Side-chain swaps in a minibinder for a Rhodanobacteraceae protein

The target is a beta-lactamase hydrolase-like protein phosphatase-like domain-containing protein from Rhodanobacteraceae.

Target sequence: MNAYLPHQCCPENRLFCGGQPDEAQLADFAAAHPGGCVINLRPASETGDWDEAAVAKRLGLAYASVPVAGPQDLTQANAAAFARALEAHRGSPMLIHCATGQRVGALLALKAAWVDGCGTADALVAGRSGGLTALEPQVLDLLSRR

Starting binder sequence: HNLLLSIEEMEQKFIEFVDGALDALYLIRQEFPKDSEEAKLISKMHKNIDKMIKDFEKLMERLENQ

A model of the two together, with the target as the first chain:
Amino acid sequence: MNAYLPHQCCPENRLFCGGQPDEAQLADFAAAHPGGCVINLRPASETGDWDEAAVAKRLGLAYASVPVAGPQDLTQANAAAFARALEAHRGSPMLIHCATGQRVGALLALKAAWVDGCGTADALVAGRSGGLTALEPQVLDLLSRR
Amino acid sequence: HNLLLSIEEMEQKFIEFVDGALDALYLIRQEFPKDSEEAKLISKMHKNIDKMIKDFEKLMERLENQ
């Protein structure tokens, strides 16, 4: 299996989660997965002059942004926004990333719990399948407040 | 103490450092205008952090190939 992302995890077929790709990695994804989508969790201020949306467009990829800067942005509203982005591109290959992959795993867990109604254990499994490691204690804390 | 377990521990420490730095820079960034010298400095720090992430990944690959 080709790795299109640093720290790549594949929680299900044609769903790739990880850290920041470069242009060559995006091109590899686009060539292997025509009609694919990129979902970027990095706020625009975090990436400076890198215009990933423009790169994705040139490659024929759909592009969505769900900015999550850190733990303060791990909210029900952002879990819902993430769920809507996934639904909007259901059936398409997806490349979901932040800087290191942790925010992706965190949102997968929060979506499972807060949008899909899964229990905490199943939510953490969903998060780990997407690469959740370092942020897991903060995710668990958020899930435990209910 | 197994080398593979140590590699995972080192990687987790680096990821925590990076994510913390990115979060702190985002919060600081909100205090300054878009075209300020402070915003430009933060932008340079983001580029440096991205380079550190790539270099760390190369280092981990080389360590795993020993």

Every structure and every effect on binding described here comes from computation, not from an experiment.

Round 1. Does binding survive Y26Q intact? Prediction: No, it weakens. Y26, on the binder's first helix, rests against target P43 and A69. Glutamine keeps A69 and hydrogen-bonds to target S45 but leaves P43, while binder R29 and I53 pick up contacts with target S45 and A99. A broad aromatic ring probably covers this nonpolar patch better than a slim amide. The starting binder remains the working design.

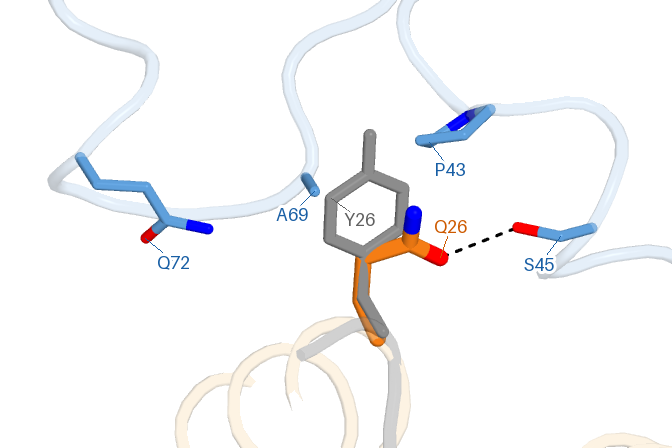
Y26Q near target P43, S45, A69 and Q72, with the old side chain gray, the new one orange and target residues blue. Each close-up shows one of several predicted models, with close polar atoms joined by dashes; only those that persist from model to model count as bonds in the text.

Round 2. Would Y26Q+H46F tighten or loosen the grip on the target? Prediction: Loosen it. Q26 again gives up target P43, now hydrogen-bonding to S45 and E46. On the binder's second helix, F46 touches target S45 as well as the E46 that histidine met. Binder E11 loses its hydrogen bond to target H7, and binder D23 leaves target G70 and Q72. Phenylalanine evidently fails to make up for Y26Q, and neither swap is kept.

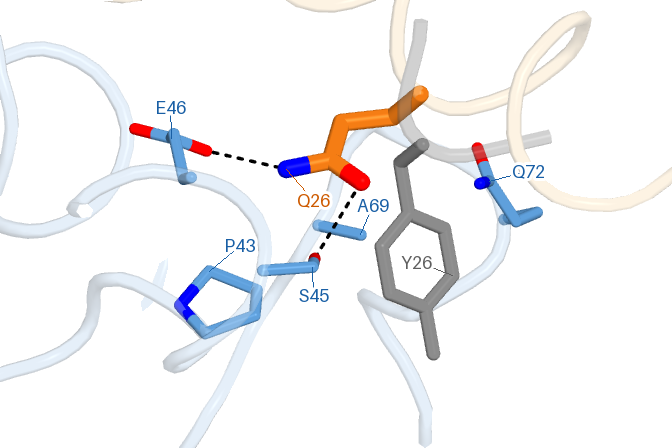
Y26Q with target P43, S45, E46, A69 and Q72.

Round 3. Does I15F+L22R leave the binder holding the target better or worse than the working design does? Prediction: Far worse. In the first helix, I15 lies against target T100 and Q102, and L22 against target E46. With both replaced, no reliable bound structure emerges. The larger side chains may crowd the interface, but the loss cannot be assigned to either one.

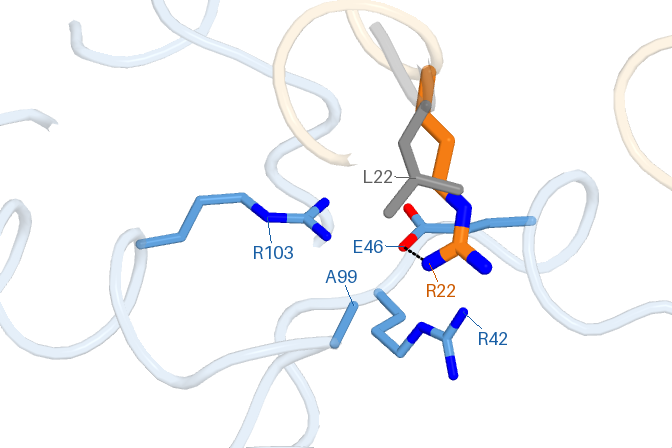
L22R with target R42, E46, A99 and R103.

Round 4. Would ordering D19T give me a better binder than I have now? Prediction: No, a much worse one. Binder D19 hydrogen-bonds to target T100 and sits against T100 and Q102. The threonine variant has no dependable placement on the target. Threonine removes a negative charge and branches close to the helix backbone, and either could matter.

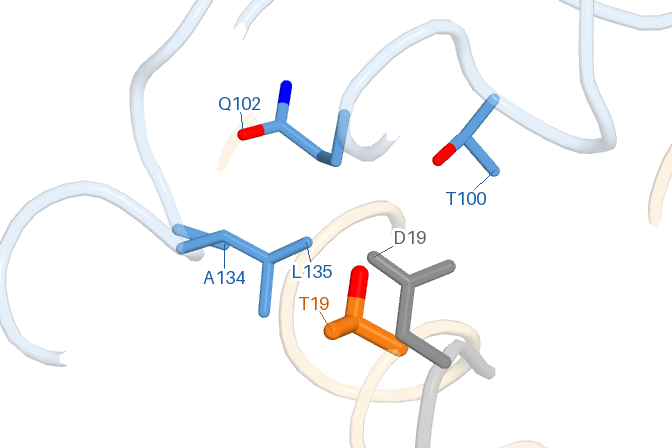
D19T with target T100, Q102, A134 and L135.

Round 5. Does binding come through I53M intact? Prediction: Yes, and it improves. I53, on the binder's second helix, only grazes target A99 and T100. Methionine settles against A99, although binder D23 loses touch with target G70. A longer, flexible nonpolar chain seems to close a gap that isoleucine leaves open. I53M joins the working design.

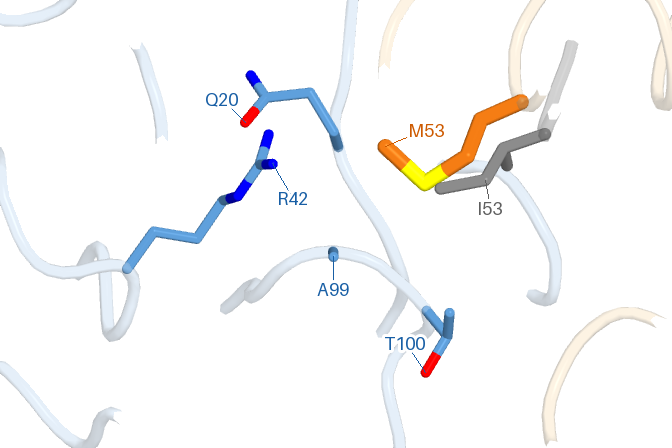
I53M with target Q20, R42, A99 and T100.

Round 6. Would E16D tighten or loosen the hold on the target? Prediction: Loosen it greatly. Binder E16, in the first helix, merely brushes target A134, yet with aspartate there the complex cannot be modelled with confidence. The charge is the same, and so light a contact does not explain so large a loss. E16 stays.

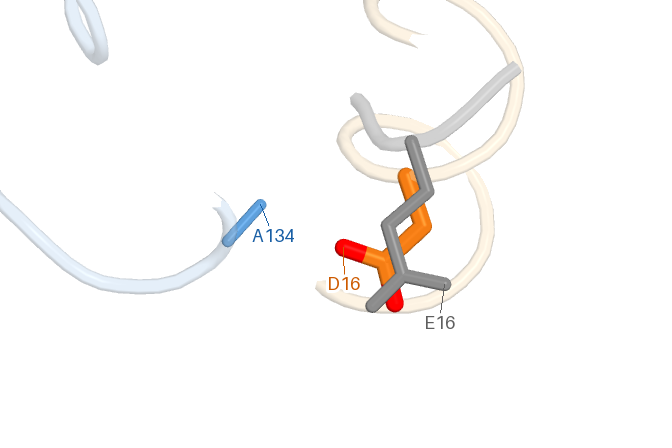
E16D with target A134.

Round 7. Is binding better or worse with Q12W than in the working design? Prediction: Worse. Q12, early in the binder's first helix, both touches target T133 and hydrogen-bonds to it. Tryptophan keeps the contact without the bond, and binder E57 also loses a hydrogen bond to target H7. The threonine appears to be better served by a polar partner than by extra bulk.

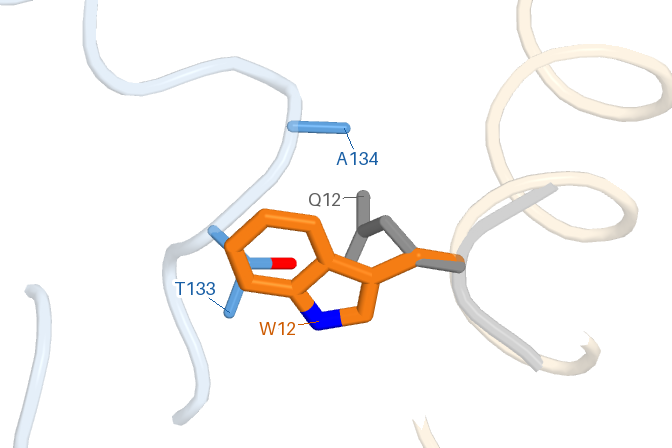
Q12W with target T133 and A134.

Round 8. Would ordering K47N get me a better binder than my current one? Prediction: No, a far worse one. K47, on the binder's second helix, forms a salt bridge with target D49. Asparagine is shorter and neutral, and the variant finds no convincing bound position. A long, positive side chain may suit this acidic neighborhood, though that does not establish that the bridge itself is essential.

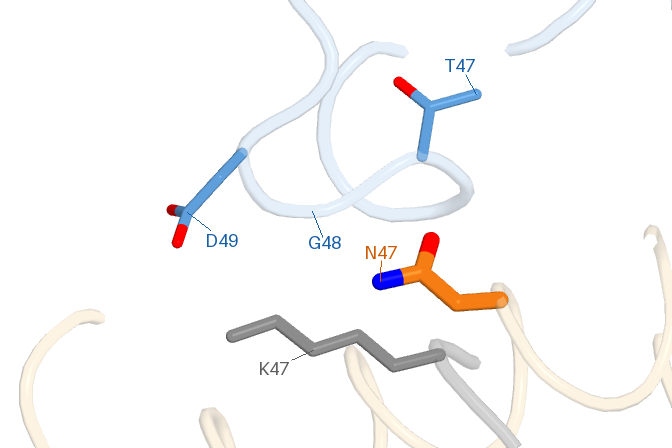
K47N with target T47, G48 and D49.

Round 9. Does binding survive G20N intact? Prediction: Yes, and it strengthens. Neither glycine nor asparagine at binder position 20 makes lasting contact with the target, and the only change elsewhere is that binder E57 loses its hydrogen bond to target H7. Contacts therefore do not account for the gain. Replacing a flexible glycine may steady the first helix. G20N is carried forward.

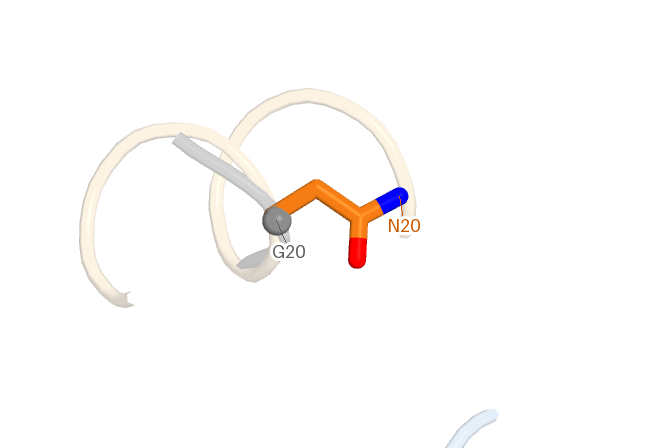
G20N, with no target residue close enough to be drawn.

Round 10. Would I15D tighten or loosen the grip? Prediction: Loosen it sharply. Binder I15 now nestles among target H7, T100 and Q102. Aspartate hydrogen-bonds to H7 and still touches T100, but leaves Q102. Binder D19 also leaves Q102, and binder Q12 loses its bond to target T133. New contacts from binder D23, Y26 and H46 do not compensate. The site probably needs isoleucine's nonpolar shape, which a small charged group cannot supply.

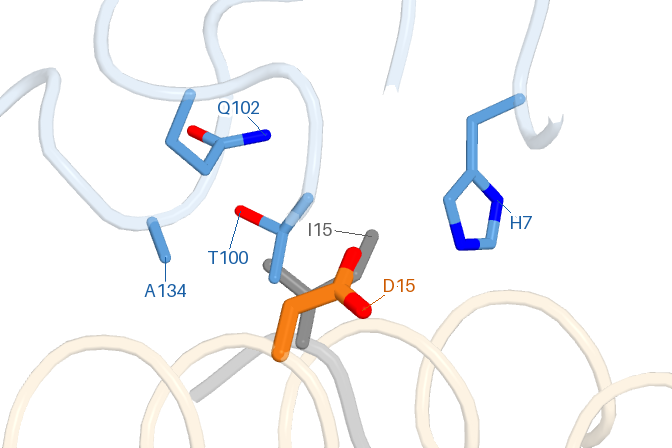
I15D with target H7, T100, Q102 and A134.

Round 11. Does E11R leave binding better or worse than in the working design? Prediction: Neither; it looks about equal. Binder E11 lies against target H7 and hydrogen-bonds to it, and arginine does the same. Histidine can donate or accept a hydrogen bond, which may be why either charge is tolerated. With nothing gained, E11 stays.

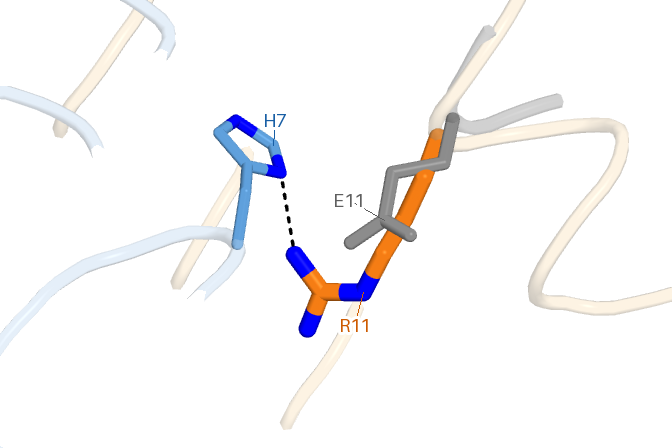
E11R with target H7.

Round 12. If I ordered V18A, would I have a better binder than now? Prediction: No, a much poorer one. V18, in the binder's first helix, presses against target T100, which alanine scarcely reaches. Binder D23 gains a hydrogen bond to target Q72 and binder Y26 meets target P43, without rescuing the design. The missing methyl groups likely leave a hollow beside T100.

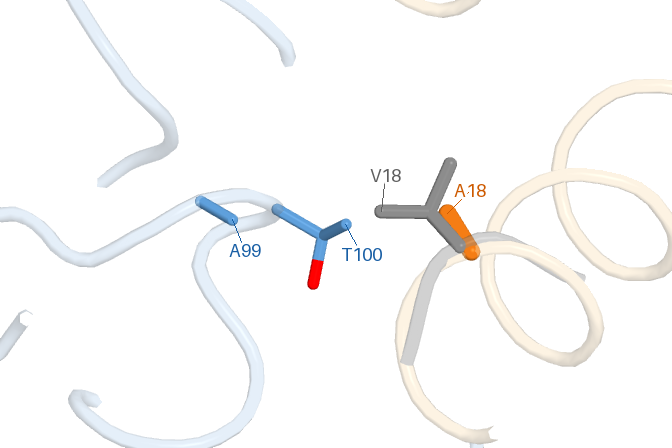
V18A with target A99 and T100.

Round 13. Does binding come through L22K intact? Prediction: No, it weakens severely. Binder L22 leans on target E46, so a positive charge might look like a natural match, but the lysine variant yields no trustworthy complex. Leucine's compact nonpolar shape may be what counts, and target R42 and R103 are nearby and could repel a cation. This fits round 3, though there L22R is not tested alone.

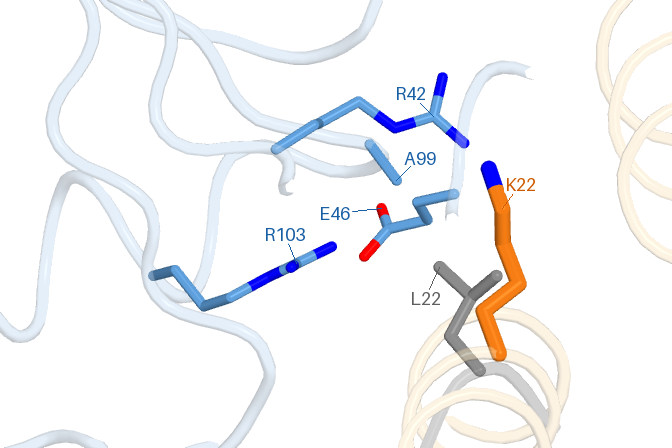
L22K laid onto the earlier design's pose, with target R42, E46, A99 and R103.

Round 14. Would I15L tighten or loosen the hold? Prediction: Loosen it greatly. Leucine touches target H7, T100 and Q102, just as isoleucine does. However, binder Q12 leaves target T133 for A134, losing its hydrogen bond, while binder D23 gains contacts with target P71 and Q72. Moving the side chain's branch point may shift how the helix sits, suggesting that nonpolar character alone is not enough here.

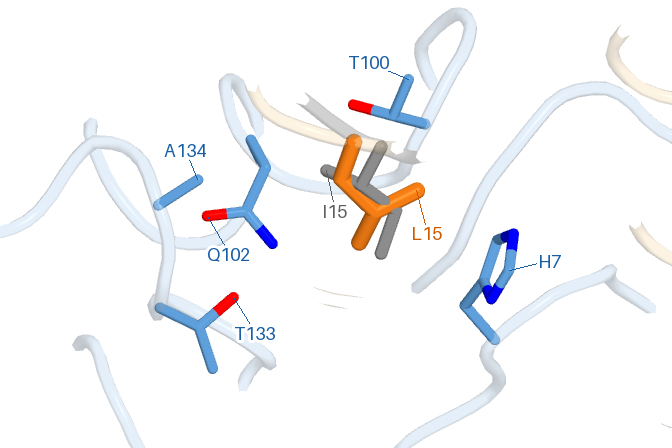
I15L with target H7, T100, Q102, T133 and A134.

Round 15. Is the target bound better or worse with V18Q than by the working design? Prediction: Far worse. Glutamine replaces the binder valine that rests on target T100, and no bound arrangement is modelled reliably. Taken with V18A, this suggests a snug nonpolar space that alanine underfills and a longer polar chain fits badly.

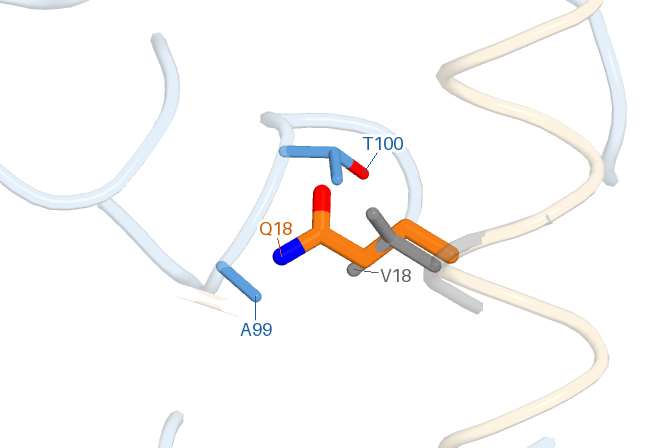
V18Q with target A99 and T100.

Round 16. Would ordering D19E+H46N give me a better binder than I have now? Prediction: Yes, a better one. Binder E19 keeps aspartate's hydrogen bond to target T100 and its contacts with T100 and Q102, and adds a salt bridge to target R103. Binder N46 touches target E46, as histidine did. Glutamate's extra reach is a plausible source of the gain, but neither swap is tested alone. Both enter the working design.

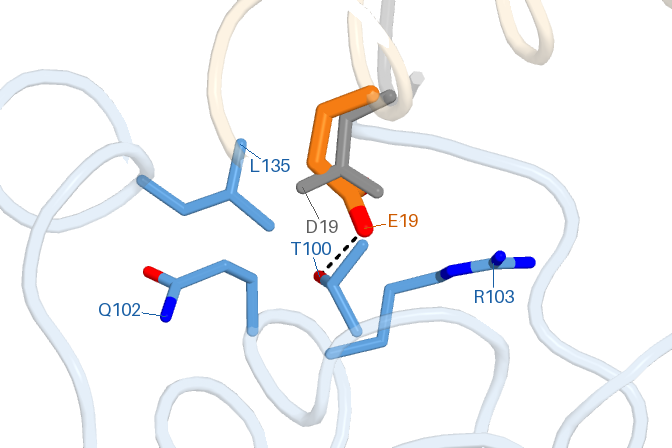
D19E with target T100, Q102, R103 and L135.

Round 17. Does binding survive K47R intact? Prediction: Yes, essentially intact. Arginine gives up lysine's salt bridge to target D49 and makes no persistent target contact, and binder E57 loses a hydrogen bond to target Q25. The bridge thus seems dispensable here. Set beside K47N, this suggests that length or positive charge matters more than the exact pairing. K47 stays.

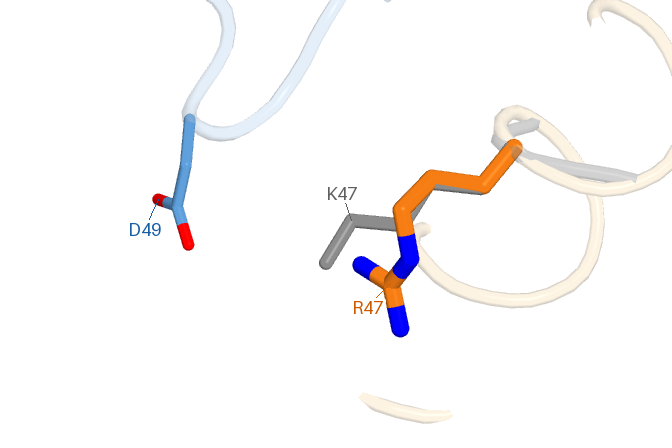
K47R with target D49.

Round 18. Would E16T tighten or loosen the grip on the target? Prediction: Neither, likely. Threonine, like glutamate, only skims target A134, and binder E57 again loses its bond to target Q25. Position 16 apparently needs neither length nor charge, which leaves the result for E16D unexplained. The working design keeps E16.

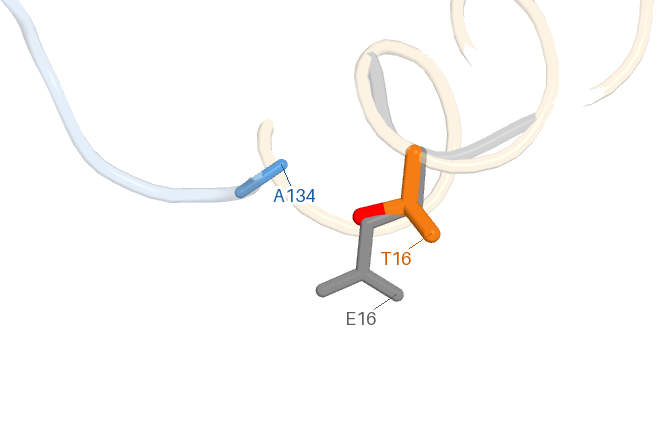
E16T with target A134.

Round 19. Does E19T leave the target bound better or worse than the working design does? Prediction: Worse. Threonine still hydrogen-bonds to target T100, but it trades the packing against T100 and Q102 for target L135 and loses the salt bridge to R103. Elsewhere, binder K54 loses its salt bridge to target D22, binder E57 loses its bond to target Q25, and binder D23 meets target P71. As with D19T, the result suggests that position 19 benefits from an acid, so E19 stays.

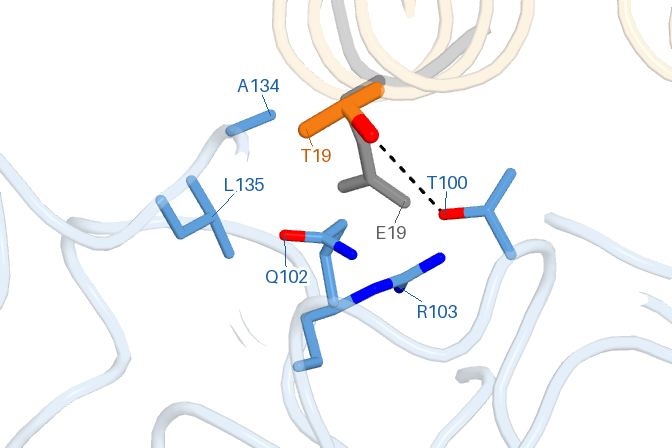
E19T with target T100, Q102, R103, A134 and L135.

The best design overall carries D19E+G20N+H46N+I53M. It is predicted to bind far better than the starting binder, and its interface is modelled with confidence.

Final binder sequence: HNLLLSIEEMEQKFIEFVENALDALYLIRQEFPKDSEEAKLISKMNKNIDKMMKDFEKLMERLENQ

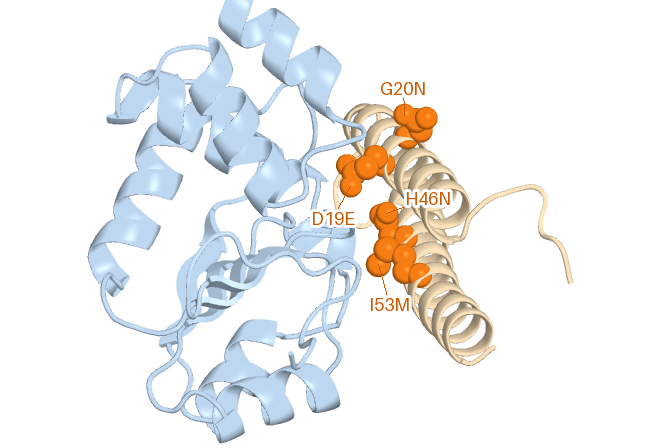
The whole final complex, with the target pale blue, the binder pale orange and the side chains that differ from the start as orange spheres.

The predictions favor a first helix that fits closely around target T100 and Q102. That means isoleucine at binder position 15, valine at 18 and an acid at 19, where glutamate can also reach target R103. On either side, they favor Q12 as a hydrogen-bonding partner for target T133, L22 against target E46, and the Y26 ring against target A69. Position 11 accepts glutamate or arginine beside target H7, and position 20 does better with asparagine than glycine despite making no steady contact.

On the second helix, the predictions favor methionine at 53 against target A99 and a long, positive side chain at 47. Asparagine at 46 is supported only in combination with E19. Binder D50 and K54 form salt bridges with target R42 and D22, F56 rests on target H7, and E57 meets target P6 and Q25, but none of these binder residues is swapped, so their importance is untested.

The predictions argue against reshaping or adding polarity at 15 and 18, and against tryptophan at 12, aspartate at 16, threonine at 19, lysine at 22, glutamine at 26 and asparagine at 47. New hydrogen bonds toward the edge of the interface, such as binder D23 to target Q72, do not appear to repay a poorer fit around target T100.